# Changing a minibinder against a bacterial RloB-like protein

The target is an RloB-like protein from bacteria.

Target sequence: MRKENRTYYFSVEGKTELWYLEWLQQRINAEENAKMTVKLDVKVQKNPFDRVKRLTMISKTEITHIFDYESNEEQHVKQFKSVIDNMKKAQNSGKNVKYNLGYSNFTFELWLILHRRDCSQPLNHRNQYLTLLNRAFHENFENLEQVKQEKQFKRILAALDLNDVRSAIQRSKKIMENNRTAGYKLQQYKGYAYYRENPSLSIWEQIERILVECGLQ

Starting binder: MTREELIDKLERVGREAAVAYGQIEKAEAEIAAGEGTQETREDLALAKEVLAFKLKDMARLIEEIEKS

The two are predicted to dock like this:
């Protein structure tokens, strides 16, 4: 049976997001029962406007920007909003582009941990994320920089499968429901919604969409 | 930071402390019901650590507000 192929576009801030999405593509395309194969077209591009500037496409294109809401400190909030400004600017660039928000508050490692366990606490410090990551993956990393080395990160990915991705999506939905029921105010900025409170994330939304469209959700 | 910004931050940290406290209560209830796992016990210890940090942060913010 010949499968349709569909391309999903991403701009990401770092190599770990790139390697994750490359891994996800491989896992989806290995599924015999998937309705289609996928191409996850990922570029490491911190400025989403620059991603669109370099695209040569004629048809309507959706892109997801994956990045962190790093903290509630004024400088970090301004940086987060500046990225959203560039996403909006890209949509207004004359190219037929829709830019989707794929944030993690306050780190991409939250998404990784959710593949193996709940992580719904309003953590204070990166060392707490490292502790949970080490427990979840049975690792002994001394710092998050070691996690981000290619060999180490790909070893973590090799331990995961699509059931883990489904679990991460469900755990992400629980986090977002907890934030809603806690009465946190959903921030609105230029048509994008996010929570200032950690944990919160929207990375899972486009990943879920991809799985659903492939018949794997 | 302005007095208003400090009060807003205190409110947010206080909400986070309440979340951590609720997670302590949930974990303790699960353990008492015989439903606790190793993960439950690890989460309890983590929630206590988180709460302690949030309470320390709140104390610092209160001191800054008093000086403002």
């Amino acid at each position: 049976m010949r499968k349709e192929n569909r391309t999903y576009y991403f701009s990401v801030e770092g190599k770990t997001e790139l390697w994750y999405l490359e891994w996800l593509q491989q896992r989806i395309n290995a599924e015999e029962n998937a309705k289609m194969t996928v191409k996850l077209d990922v570029k490491v591009q911190k400025n989403p406007f620059d991603r669109v500037k370099r695209l040569t496409m004629i048809s309507k294109t959706e892109i997801t920007h994956i990045f962190d809401y790093e903290s509630n400190e004024e400088q970090h909030v301004k940086q987060f909003k500046s990225v959203i400004d560039n996403m909006k600017k890209a949509q207004n660039s004359g190219k037929n582009v829709k830019y989707n928000l794929g944030y993690s508050n306050f780190t991409f490692e939250l998404w990784l941990i959710l593949h193996r366990r709940d992580c719904s606490q309003p953590l204070n410090h990166r060392n707490q994320y490292l502790t949970l990551l080490n427990r979840a993956f049975h690792e002994n990393f001394e710092n998050l920089e070691q996690v981000k080395q290619e060999k180490q990160f790909k070893r973590i990915l090799a331990a995961l499968d699509l059931n883990d991705v489904r679990s991460a999506i469900q755990r992400s939905k629980k986090i977002m429901e907890n934030n809603r029921t806690a009465g946190y105010k959903l921030q609105q900025y230029k048509g994008y919604a996010y929570y200032r409170e950690n944990p919160s994330l929207s990375i899972w939304e486009q990943i879920e969409r991809i799985l659903v469209e492939c018949g794997l959700q | 930071m302005t007095r208003e910004e400090l009060i807003d931050k205190l409110e947010r940290v206080g909400r986070e402390a309440a979340v951590a406290y609720g997670q302590i209560e949930k974990a303790e209830a699960e353990i008492a019901a015989g439903e606790g796992t190793q993960e439950t016990r690890e989460d309890l210890a983590l929630a206590k650590e988180v709460l302690a940090f949030k309470l320390k942060d709140m104390a610092r913010l209160i001191e800054e507000i008093e000086k403002s």

All structures and outcomes described here come from computation, and none has been measured experimentally.

## Step 1: Glu42

With arginine in place of the binder's Glu42, the design is predicted to bind far more weakly than the starting sequence, which remains the reference. Glu42 lies against the target's Arg135, and the variant cannot be placed reliably. Putting one positive charge beside another probably causes repulsion.

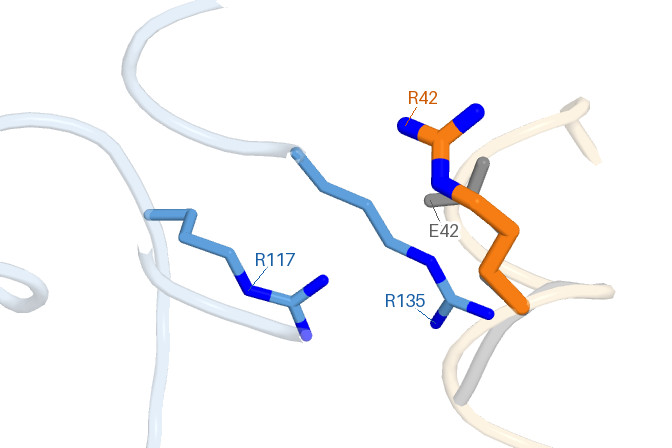
Arginine (orange) in place of Glu42 (gray), overlaid on the reference pose, with target Arg117 and Arg135 (blue). Throughout, dashed lines are the polar contacts of just the one model drawn; a bond that most other predictions lack is treated as absent in the text.

## Step 2: Leu46

Threonine in place of Leu46 is disfavored by the calculation, so leucine stays. From the binder's second helix, leucine reaches the target's Gln121, Leu123, Gln128 and Leu132, whereas threonine reaches only Gln121. The shorter, more polar side chain seems to leave this partly hydrophobic patch poorly covered.

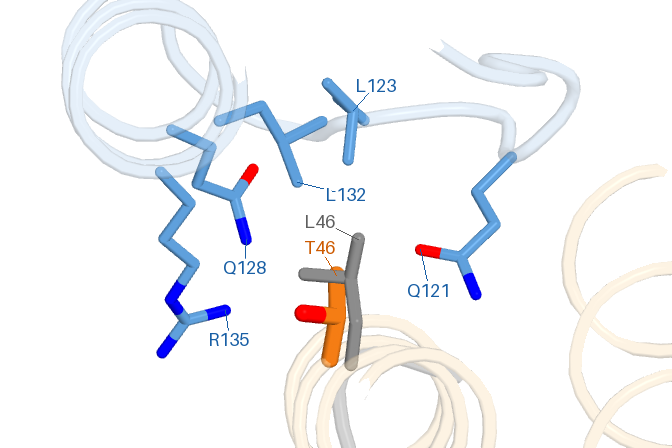
Threonine in place of Leu46, with target Gln121, Leu123, Gln128, Leu132 and Arg135.

## Step 3: Arg15

Tyrosine in place of Arg15, on the first helix, gives weaker predicted binding and is dropped. Both side chains touch the target's Tyr184, but arginine also hydrogen-bonds to the backbone of target Ala182, where tyrosine merely packs. Losing that bond may explain the difference.

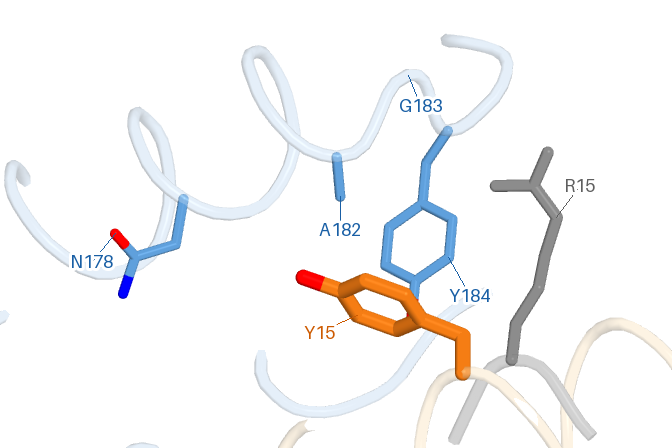
Tyrosine in place of Arg15, with target Ala182 and Tyr184.

## Step 4: Arg12

With valine in place of Arg12, the design is predicted to bind more tightly and becomes the reference. Arginine sits close to the target's similarly charged Arg196, while neutral valine rests against both Arg196 and Glu197. Nearby, binder Arg15 gains a salt bridge to Glu197 and binder Glu16 a hydrogen bond to the backbone of target Asn198, although binder Asp8 loses its bridge to Arg196. The benefit may come from this rearrangement as much as from removing a charge.

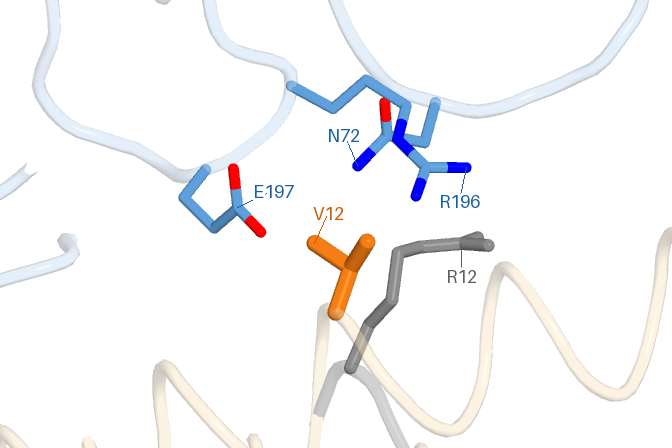
Valine in place of Arg12, with target Asn72, Arg196 and Glu197.

## Step 5: Phe53

Tyrosine in place of Phe53 leaves predicted binding about the same, and the reference stands. Either ring lies against the target's Asn124. Tyrosine also touches target His125, to no evident advantage.

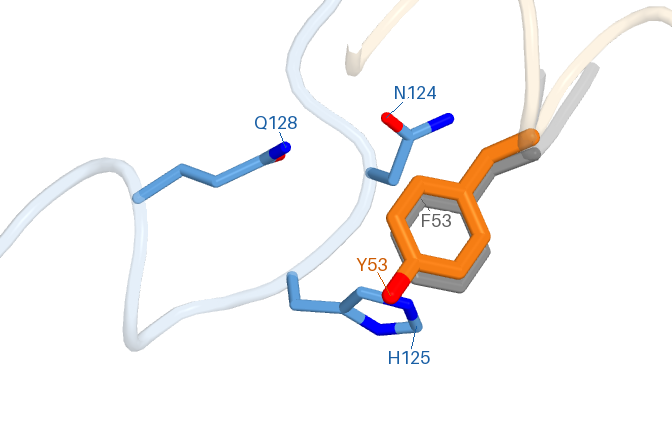
Tyrosine in place of Phe53, with target Asn124, His125 and Gln128.

## Step 6: Glu16 and Glu49

Alanine in place of Glu16, together with glycine in place of Glu49, is strongly disfavored by the calculation, and neither is kept. No dependable complex emerges. In the reference, Glu16 touches target Pro122 and bonds to the Asn198 backbone, while Glu49 only grazes target Asn124 and Gln128. Alanine may be too short and glycine may loosen the second helix, but their effects cannot be separated.

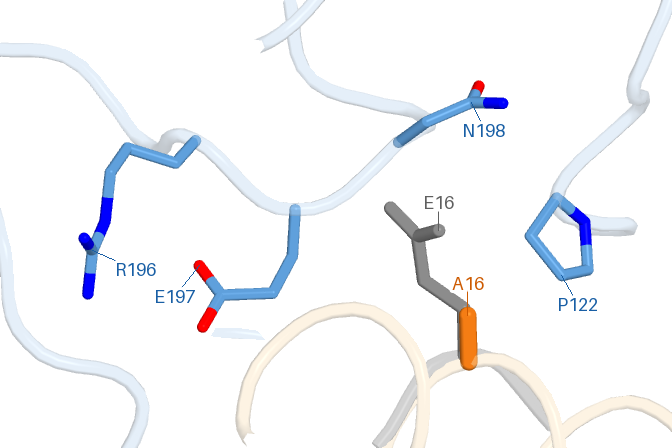
Alanine in place of Glu16, overlaid on the reference pose, with target Pro122, Glu197 and Asn198.

## Step 7: Asp43 and Lys54

A design with glutamine in place of Asp43 and asparagine in place of Lys54 is predicted to bind far more weakly and is set aside. Its position on the target is uncertain. In the reference, Asp43 forms a salt bridge with target Arg117, and Lys54 lies against target Pro122 and hydrogen-bonds to its backbone. Glutamine's lack of charge, asparagine's shorter reach, or both could be responsible.

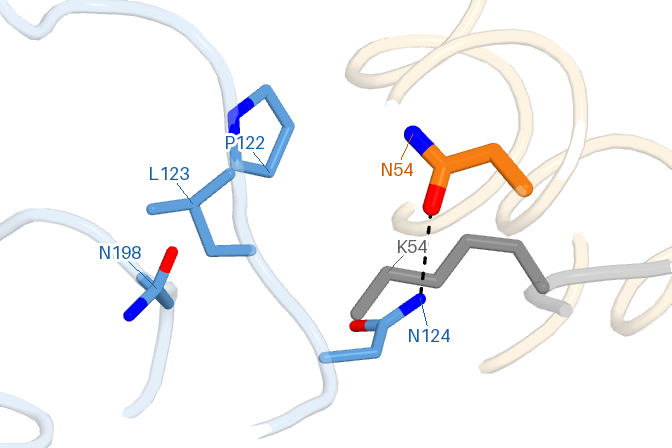
Asparagine in place of Lys54, with target Pro122, Leu123, Asn124 and Asn198.

## Step 8: Asp8 and Phe53

The calculation favors glutamate in place of Asp8 combined with glycine in place of Phe53, and both enter the reference. The longer glutamate forms a salt bridge with target Arg196, which aspartate hardly reaches. Glycine gives up most of the ring's contact with target Asn124, while binder Val50 gains a backbone hydrogen bond to that residue. Either change could account for the gain.

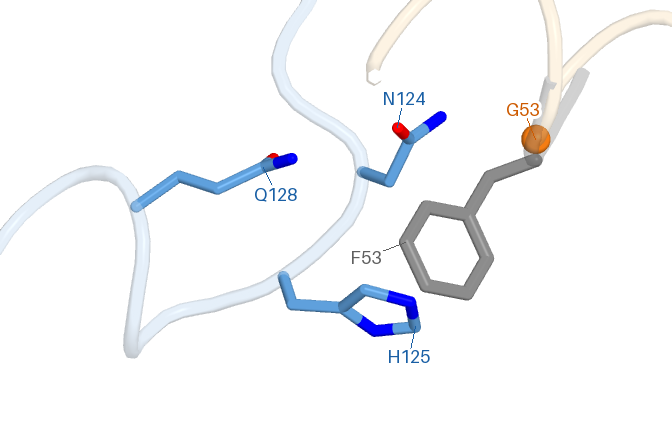
Glycine in place of Phe53, with target Asn124, His125 and Gln128.

## Step 9: Arg15 and Leu46

Leucine in place of Arg15 and lysine in place of Leu46 together make predicted binding much weaker, so the reference holds. The variant finds no convincing placement. Leucine cannot reproduce arginine's salt bridge with target Glu197, and lysine would bring a charge to the patch around target Leu123 and Leu132. Both are plausible costs, though their shares are unknown.

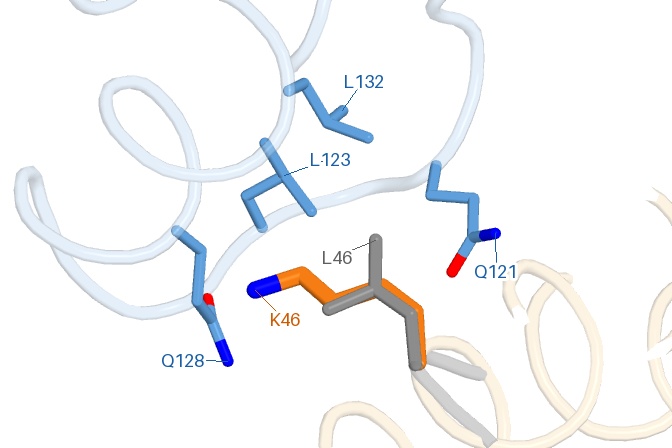
Lysine in place of Leu46, overlaid on the reference pose, with target Gln121, Leu123, Gln128 and Leu132.

## Step 10: Glu16

Methionine in place of Glu16 yields a design predicted to bind more tightly, and it is carried forward. Methionine keeps the contacts with target Pro122 and Glu197, and packs against Asn198 where glutamate makes a hydrogen bond. A flexible, uncharged chain probably suits a site between a proline ring and an acidic residue. Binder Val19 also shifts its contact from Pro122 to target Tyr184.

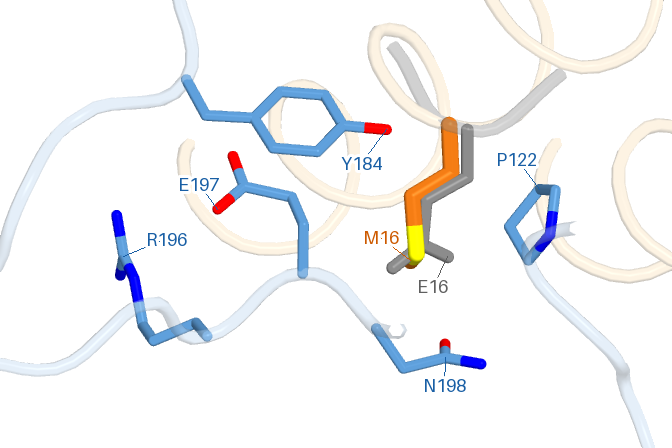
Methionine in place of Glu16, with target Pro122, Tyr184, Glu197 and Asn198.

## Step 11: Ala20

Tyrosine in place of Ala20 is heavily disfavored by the calculation, and alanine stays. Alanine only brushes target Pro122, and with tyrosine the complex cannot be modelled with confidence. There is probably too little room for a ring, so a light contact need not signal a space to fill.

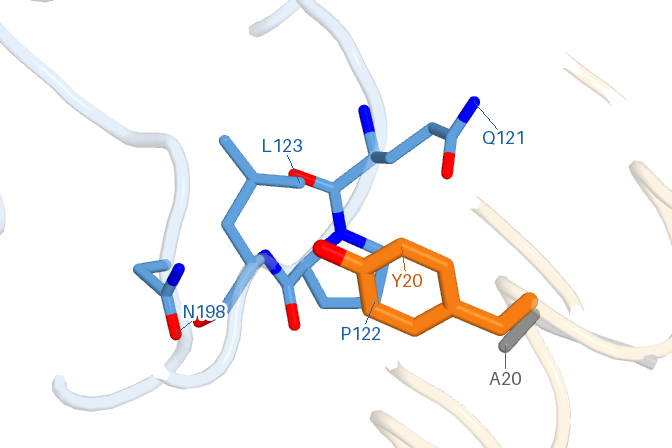
Tyrosine in place of Ala20, overlaid on the reference pose, with target Gln121, Pro122 and Leu123.

## Step 12: Glu8 and Met16

With aspartate in place of Glu8 and glutamate in place of Met16, the design is predicted to bind more weakly, and both reversions are discarded. Aspartate loses the salt bridge to target Arg196. Glutamate regains its bond to the backbone of target Asn198 but returns a negative charge beside Glu197. This agrees with steps 8 and 10 without isolating the contribution of position 8.

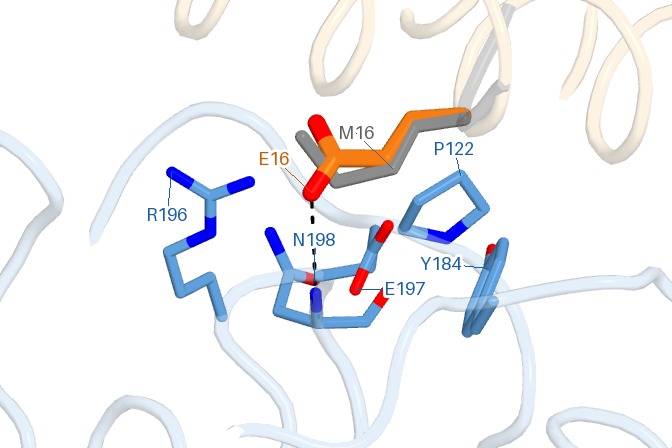
Glutamate in place of Met16, with target Pro122, Arg196, Glu197 and Asn198.

## Step 13: Met16

Phenylalanine in place of Met16 sharply weakens predicted binding, so methionine remains. The ring touches target Pro122, Tyr184 and Glu197 but loses Asn198, and binder Val12 no longer packs against target Arg196 and Glu197. The rigid ring may disturb how the first helix sits, suggesting that shape matters here as well as hydrophobicity.

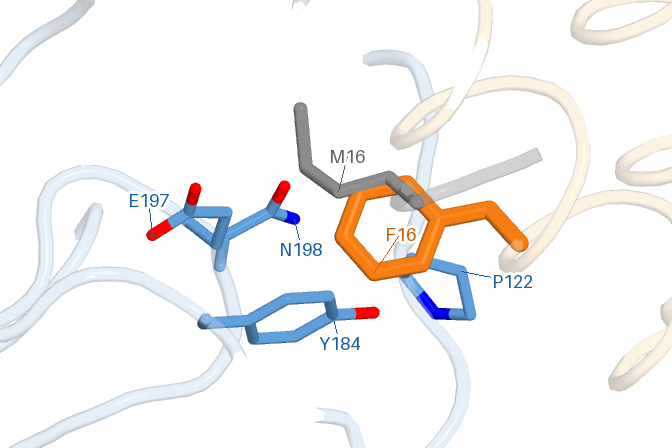
Phenylalanine in place of Met16, with target Pro122, Tyr184, Glu197 and Asn198.

## Step 14: Val12 and Glu49

The calculation disfavors histidine in place of Val12 paired with glutamine in place of Glu49, leaving the reference as it is. Histidine adds a contact with target Asn72, but glutamine lacks the hydrogen bond that Glu49 now makes to target Gln128. Binder Arg15 also loses its salt bridge to target Glu197. These losses may outweigh the added packing, though neither change can be blamed alone.

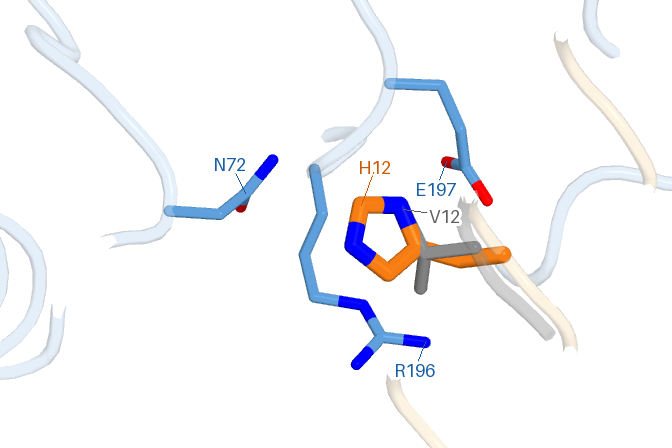
Histidine in place of Val12, with target Asn72, Arg196 and Glu197.

## Step 15: Val12

Arginine in place of Val12 makes little difference to predicted binding, and valine is retained. Arginine still touches target Arg196 and Glu197, and binder Met16 gains contact with target Tyr184, but the binder's Glu8 and Lys9 lose their salt bridges to Arg196 and target Glu73. The contacts do not readily explain the tie. Valine's advantage in step 4 apparently depends on the surrounding sequence.

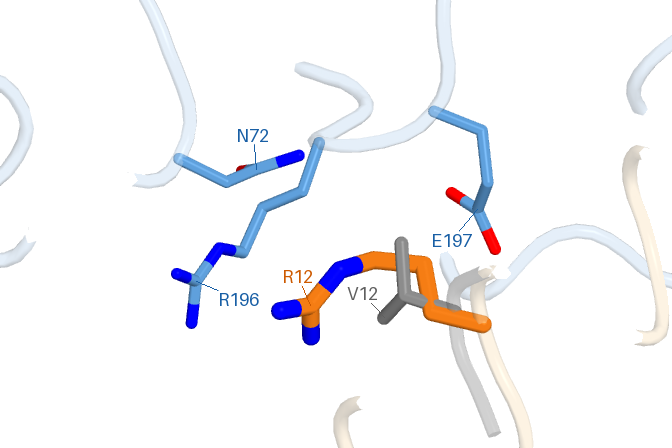
Arginine in place of Val12, with target Asn72, Arg196 and Glu197.

## The final design

The best design is the reference from step 10, which is predicted to bind far more tightly than the start. It carries glutamate in place of Asp8, valine in place of Arg12, methionine in place of Glu16 and glycine in place of Phe53.

Final binder: MTREELIEKLEVVGRMAAVAYGQIEKAEAEIAAGEGTQETREDLALAKEVLAGKLKDMARLIEEIEKS

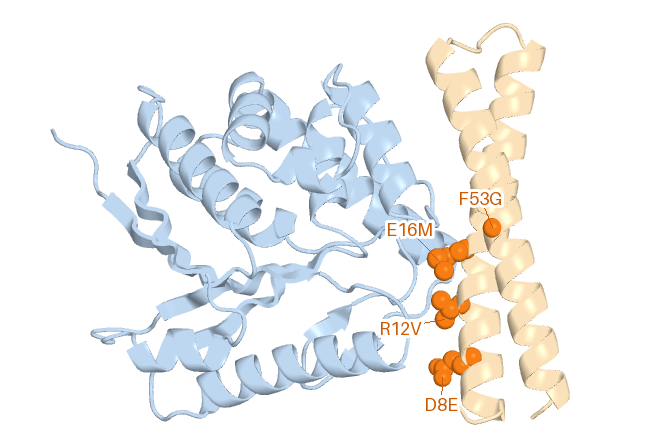
The final complex, with the target pale blue, the binder pale orange and side chains that differ from the start as orange spheres.

## What this target wants from a binder

On the binder's first helix, the predictions favor flexible, nonpolar methionine at position 16, against target Pro122, Glu197 and Asn198, and arginine at 15, beside target Tyr184 and Glu197. Valine suits position 12, although arginine does about as well in the final setting. Glutamate at 8 reaches target Arg196, but its gain appears only together with glycine at 53.

On the second helix, they favor leucine at 46 to cover target Leu123 and Leu132, and an acidic residue at 42 facing target Arg135. Binder Asp43 and Lys54, tested only as a pair, appear worth keeping for their bonds to target Arg117 and the Pro122 backbone.

The predictions argue against arginine at binder position 42, a short polar side chain at 46, and aromatic rings at 15, 16 and 20.